User: The target is a DUF4406 domain-containing protein from Eubacteriales, possibly just one domain of it.

Target sequence: MRVYIAGKITGDPAYKEKFRDAEEALAAIGHETINPACLSLPASCTWHDYMAITLKMLELAEVVCLLPEWKESPGACVEYGYAVAKGKEVVHARHILPEYALNAEAAACPPP

Starting minibinder: SEEKKEKEEKKEIKELFKKLKKTIKKLKKAKKSGADDSEILKIIKKAVIIMLYIIFKNNPDDEKELEALAKELGDAL

Computed backbone of the complex, before any changes:
Amino acid sequence: MRVYIAGKITGDPAYKEKFRDAEEALAAIGHETINPACLSLPASCTWHDYMAITLKMLELAEVVCLLPEWKESPGACVEYGYAVAKGKEVVHARHILPEYALNAEAAACPPP
Amino acid sequence: SEEKKEKEEKKEIKELFKKLKKTIKKLKKAKKSGADDSEILKIIKKAVIIMLYIIFKNNPDDEKELEALAKELGDAL
Repeated sequence: MRVYIAGKITGDPAYKEKFRDAEEALAAIGHETINPACLSLPASCTWHDYMAITLKMLELAEVVCLLPEWKESPGACVEYGYAVAKGKEVVHARHILPEYALNAEAAACPPP
Repeated sequence: SEEKKEKEEKKEIKELFKKLKKTIKKLKKAKKSGADDSEILKIIKKAVIIMLYIIFKNNPDDEKELEALAKELGDAL
């Protein structure tokens, strides 16, 4: 299914990595992903401009995957409300993605 | 005039914010009172529609207030 990833971007210096990790994990279990963290707009664009575009990206998805800190993001809260209003499936990343990405990745990387 | 247009737009956005606040309060009340899913969904749809109108008005001066209400909506969902 097509899965939109929603989470905190503003104020999280690691957001690109978090969205990429979720995207890779969703792809590994057979989903197509729509990742708004890849979006690049001029600095002159407003928060409203960004939201208008990401809401359209979300509309293309059948499922919204909420990253753990999504409630800290006003944008993700709007996206969640929109998904509920449109009858899209909403899932939480911590419930559907194995813990493997955080712990398994760290354990698998002891260089000589 | 440009000043007149700006004043009318500010008033319209102010009214949209009033409606949005009322709708979110209604959502919280409905959930607390155990309203059925159909009633709750109606209120959510109304809140989202108002939110979209404000977003598409694209007035950067309202960003902080809109962000605060967006979080309040997310908490209520």

Where is the site?

Expert: It is a mostly helical surface spanning target residues 46–55 and 70–85, met by the binder's second and third helices and adjoining loops. No binder here has been made or assayed, so all structures and outcomes are predictions.

User: What does Leu77Gln do at the binder's tail?

Expert: It is predicted to be very damaging. Both side chains lie against target Tyr80, but a polar amide probably makes a poorer partner for that ring than leucine.

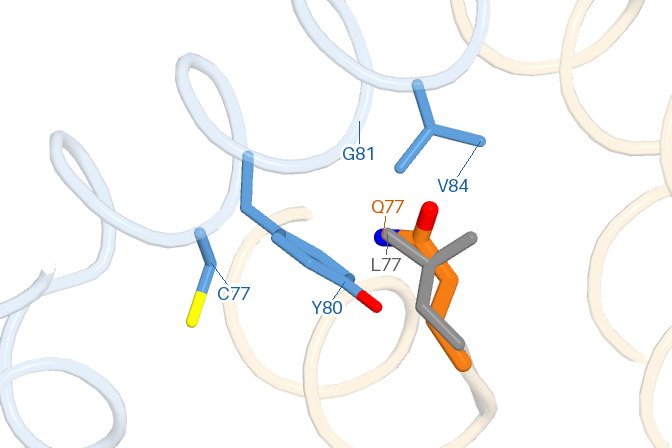
Leu77Gln near target Tyr80 and Val84, with the old side chain gray, the new one orange and target residues blue. Dashes in these pictures mark polar contacts in a single prediction; a bond that most other predictions lack is treated as absent in the text.

User: And Ile54Leu, in the second helix?

Expert: The modelled interface improves, making this the incumbent. Either residue only grazes target His48, so the benefit may be indirect. Binder Leu52 and Ile55 both gain contact with target Leu55, and Ile55 trades target His48 for Trp47.

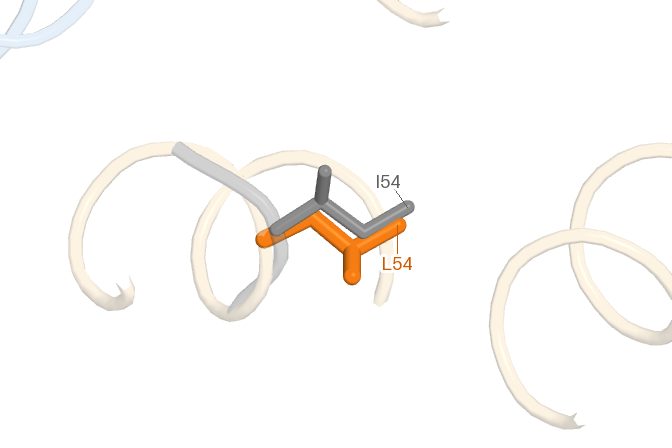
Ile54Leu, with no target residue close enough to draw.

User: How does Leu66Met fare in the third helix?

Expert: It is predicted to be tolerated, with no gain, so leucine stays. Flexible, nonpolar methionine keeps the contact with target Trp47, though binder Ile55 loses target Val78 and binder Glu63 loses target His48.

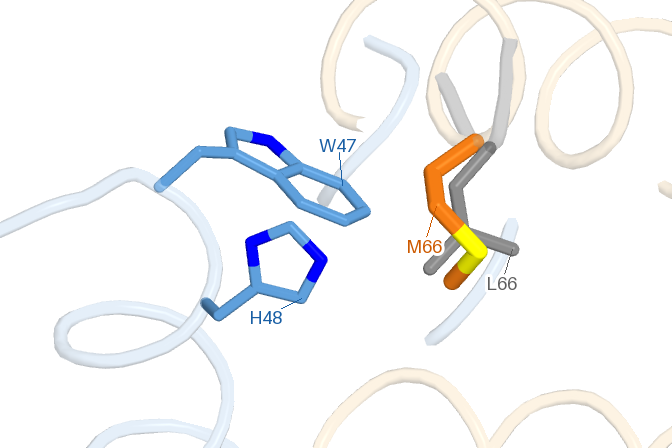
Leu66Met beside target Trp47 and His48.

User: What about Leu66Tyr?

Expert: This candidate scores far below the incumbent. Tyrosine retains target Trp47 and reaches Val78, but binder Leu52 and Ile55 lose target Leu55, and Ile55 also leaves Trp47 while gaining target Ala52. The rigid ring seems to disturb neighboring packing more than methionine does.

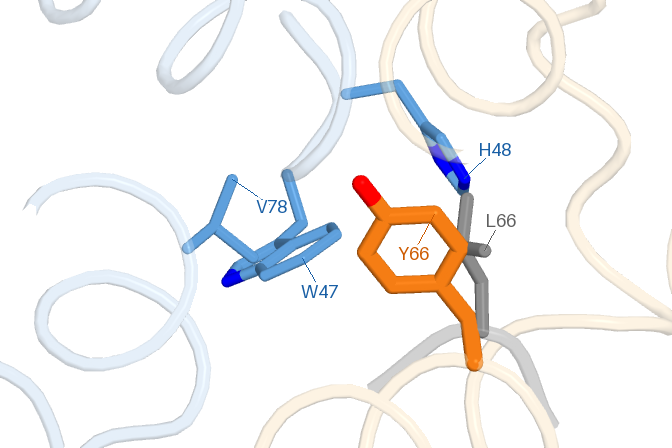
Leu66Tyr with target Trp47, His48 and Val78.

User: And Lys45Tyr, in the second helix?

Expert: It is expected to hurt. Lysine rests against target Ala85, whereas tyrosine hardly reaches it, perhaps because a ring cannot bend into place.

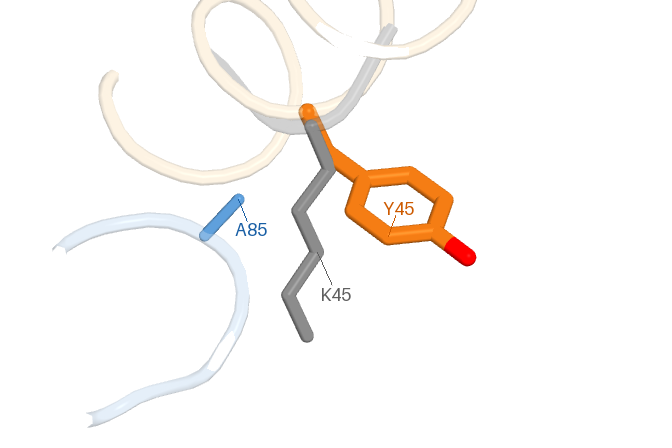
Lys45Tyr near target Ala85.

User: What happens with Pro60Leu plus Ala70Phe, both in the third helix?

Expert: The pair is predicted to be severely damaging, and the binder has no reliable placement. In the incumbent, Pro60 brushes target His48 and Ala70 sits against target Pro74. Phenylalanine may crowd that spot, or losing proline may alter the helix start; the effects cannot be separated.

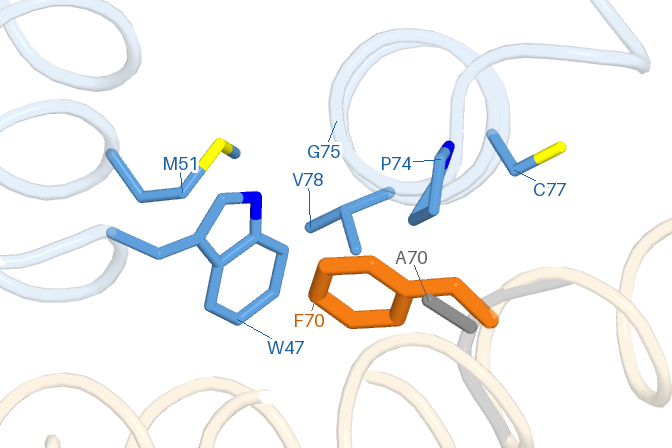
Ala70Phe laid onto the earlier design's pose, near target Trp47, Pro74 and Val78.

User: How about Asn58Lys, in the loop between these helices?

Expert: It scores level with the incumbent and is not kept. Hydrogen bonds to target Thr46 and Asp49 give way to a salt bridge with Asp49, while contact with target His48 remains. The exchange appears roughly even.

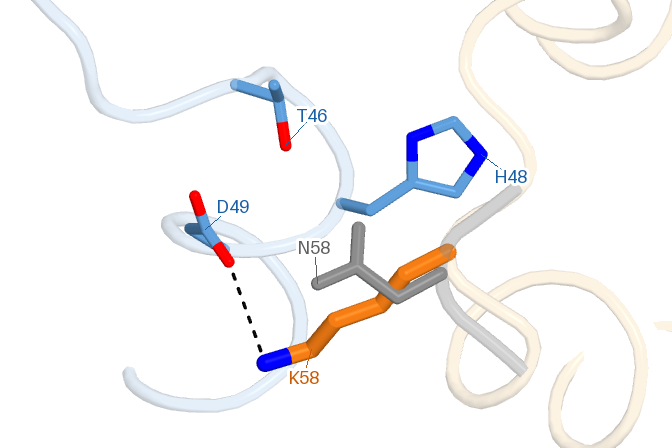
Asn58Lys with target Thr46, His48 and Asp49.

User: And Lys45Arg?

Expert: The modelled interface is about as good as before, so lysine stays. Arginine preserves the contact with target Ala85 and adds a hydrogen bond to its backbone, without evident benefit. A long, flexible, positive side chain seems sufficient.

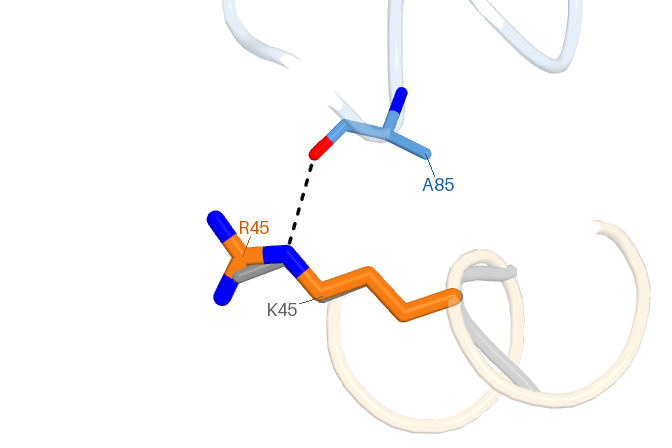
Lys45Arg beside target Ala85.

User: What do Glu67Gln and Asp75Ala do in the third helix?

Expert: Together they are predicted to be advantageous, and both enter the new incumbent. Gln67 still lies against target Trp47 and Pro74 but lacks glutamate's hydrogen bond to Trp47. Asp75 skims target Lys71, while alanine makes no consistent contact. The contacts do not explain the gain; shedding two negative charges might, but neither mutation can be credited alone.

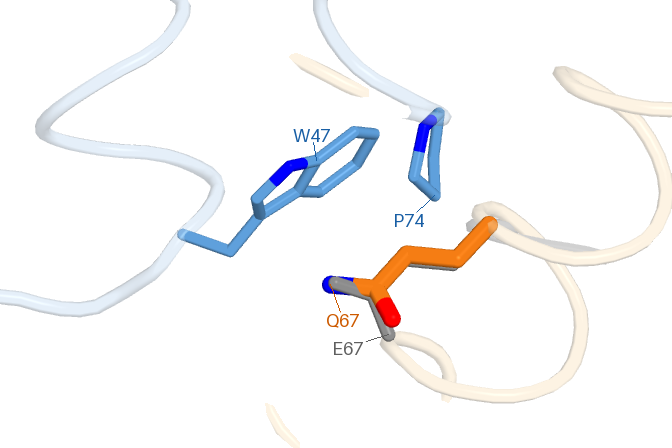
Glu67Gln beside target Trp47 and Pro74.

User: What about Leu54Glu with Asp62Val?

Expert: They are expected to hurt badly, leaving no dependable binding pose. Valine cannot reproduce binder Asp62's hydrogen bond to target His48, and glutamate puts a charge where Leu54 only grazes that histidine. Either could be responsible.

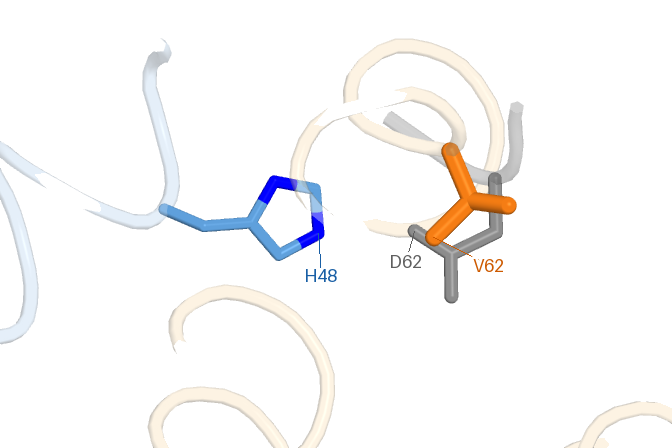
Asp62Val laid onto the earlier design's pose, near target His48.

User: And Lys45Arg combined with Gln67Tyr?

Expert: The modelled interface deteriorates sharply. Arginine again bonds to the backbone of target Ala85, and tyrosine touches target Trp47 and Pro74, as glutamine does. Since Lys45Arg alone is neutral on the previous incumbent, tyrosine is the likelier cause, though the contacts do not show why.

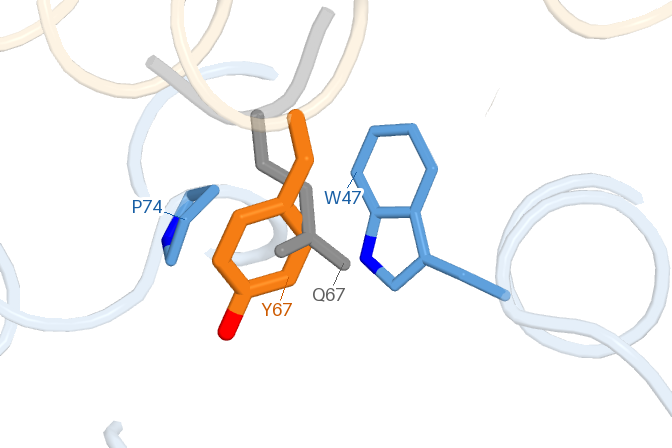
Gln67Tyr beside target Trp47 and Pro74.

User: How do Val48His and Glu63Asn fare?

Expert: They score well below the incumbent, by a large margin. In the second helix, histidine keeps valine's contacts with target Tyr82 and Ala85 but loses Gly81. In the third, residue 63 leaves target Trp47 and hydrogen-bonds to target His48. Binder Leu66 also gains that histidine, and binder Phe56 loses target Leu55. A larger, polar residue may fit poorly over the glycine, but both mutations remain suspects.

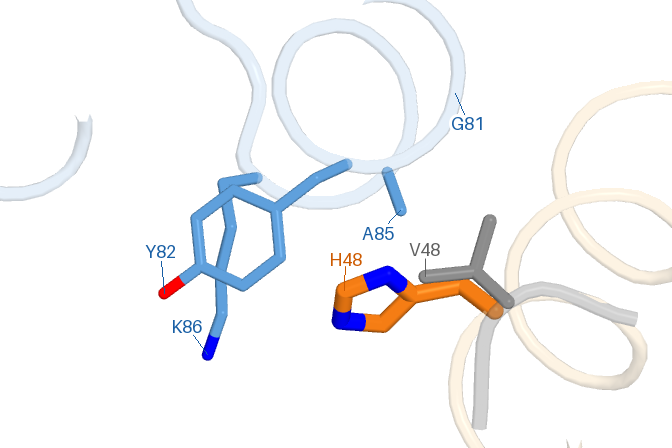
Val48His near target Gly81, Tyr82 and Ala85.

User: And Ile44Leu with Val48Leu, a helical turn apart?

Expert: This pair is predicted to be damaging. Residue 44 adds target Gly81 and Ala85 to its contact with Val84, while residue 48 keeps target Gly81 and Tyr82 but loses Ala85. Both remain hydrophobic, so shape probably matters, at one position or both.

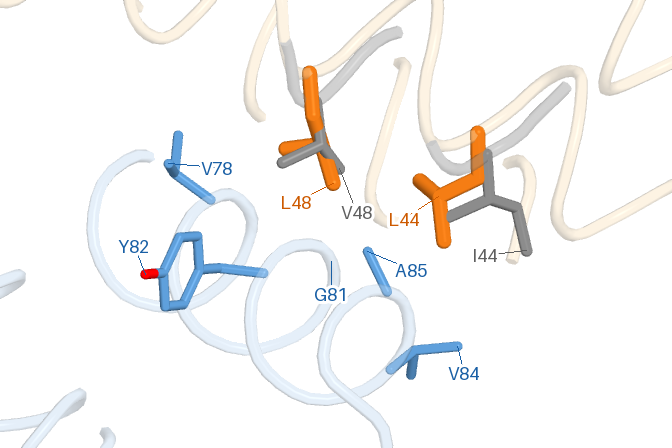
Val48Leu and Ile44Leu near target Gly81, Tyr82, Val84 and Ala85.

User: What does Asn59His do in the loop?

Expert: It is expected neither to help nor to hurt, and asparagine stays. A backbone hydrogen bond with target His48 fades to a glancing contact, suggesting that this bond is dispensable.

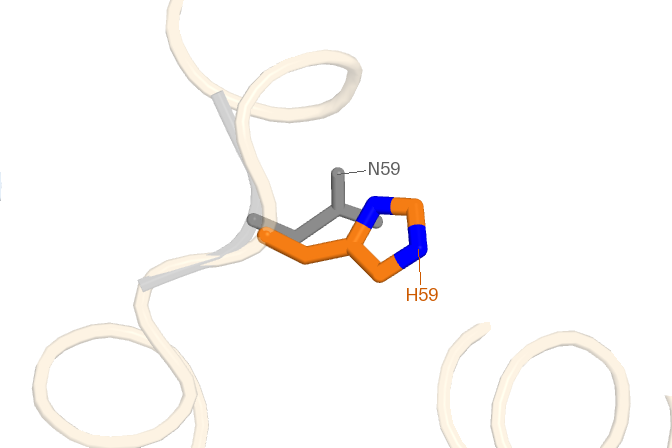
Asn59His, with no target residue close enough to draw.

User: What about Asn59Ser plus Ala70Leu?

Expert: The modelled interface deteriorates greatly. Serine also gives up the bond to target His48, and residue 70 shifts from target Pro74 to Trp47 and Val78. Binder Leu52 loses target Leu55, and binder Asp62 loses its hydrogen bond to target His48. Given the neutral Asn59His result, crowding by leucine is plausible, though unproven.

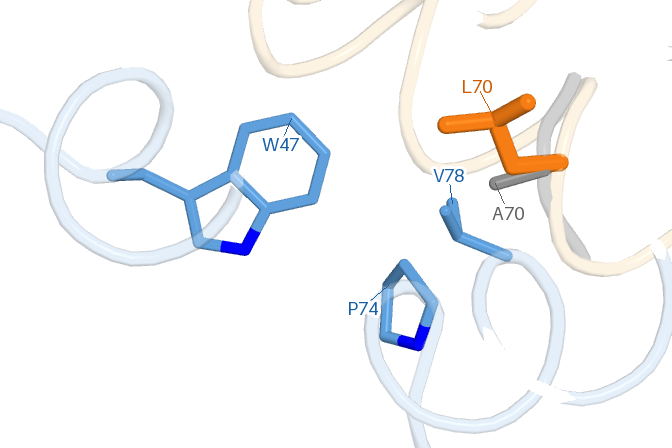
Ala70Leu among target Trp47, Pro74 and Val78.

User: And Met51Val, in the second helix?

Expert: It is predicted to be tolerated, without displacing the incumbent. Valine still reaches target Val78, although binder Phe56 loses target Leu55. A shorter hydrophobic side chain apparently suffices.

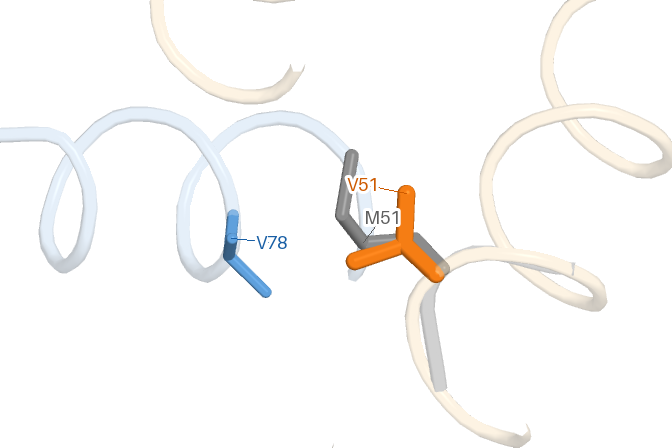
Met51Val beside target Val78.

User: How does Ile55Ser fare in that helix?

Expert: It is expected to hurt considerably. Isoleucine nestles among target Trp47, Met51 and Val78. Serine loses all three, making only a backbone hydrogen bond with target His48, and binder Asp62 loses its own bond to that histidine. A small polar residue probably leaves this hydrophobic patch unfilled.

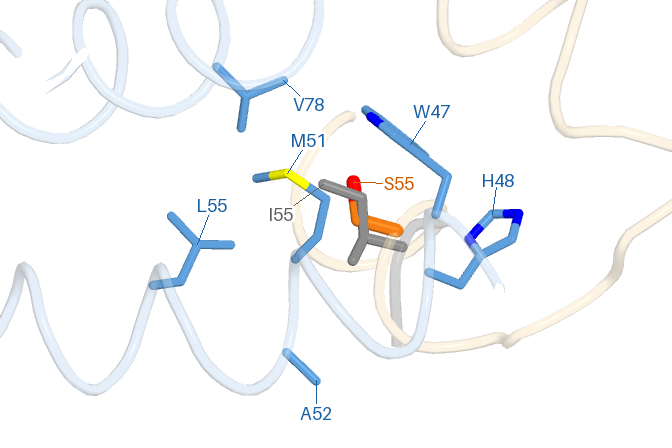
Ile55Ser with target Trp47, His48, Met51 and Val78.

User: Which design comes out best overall?

Expert: The one carrying Ile54Leu, Glu67Gln and Asp75Ala. It scores above the starting design, with a confidently predicted interface.

Final sequence: SEEKKEKEEKKEIKELFKKLKKTIKKLKKAKKSGADDSEILKIIKKAVIIMLYLIFKNNPDDEKELQALAKELGAAL

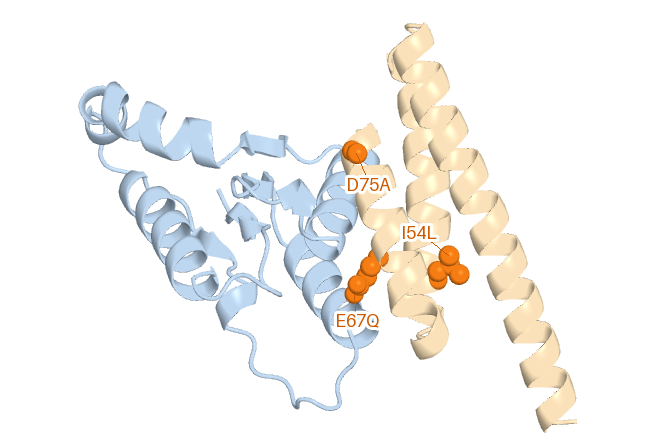
The final complex, with the target pale blue, the binder pale orange and side chains differing from the start as orange spheres.

User: What does this target want from a binder?

Expert: The predictions favor well-fitted aliphatic side chains: binder Ile55 against target Trp47, Met51 and Val78, binder Leu77 against target Tyr80, and binder Ile44 and Val48 along the target helix from Gly81 to Ala85. Binder position 66 accepts leucine or methionine, and 51 methionine or valine. Binder Leu54 is preferred to isoleucine, and Gln67 with Ala75 to the acidic pair.

At the edges, the predictions allow lysine or arginine at binder position 45, and asparagine or lysine at 58, facing target Asp49. Keeping binder Ala70 small and retaining binder Asp62 for target His48 look prudent, though that evidence comes only from paired mutations. The predictions disfavor serine at binder position 55, glutamine at 77, and tyrosine at 45, 66 and probably 67.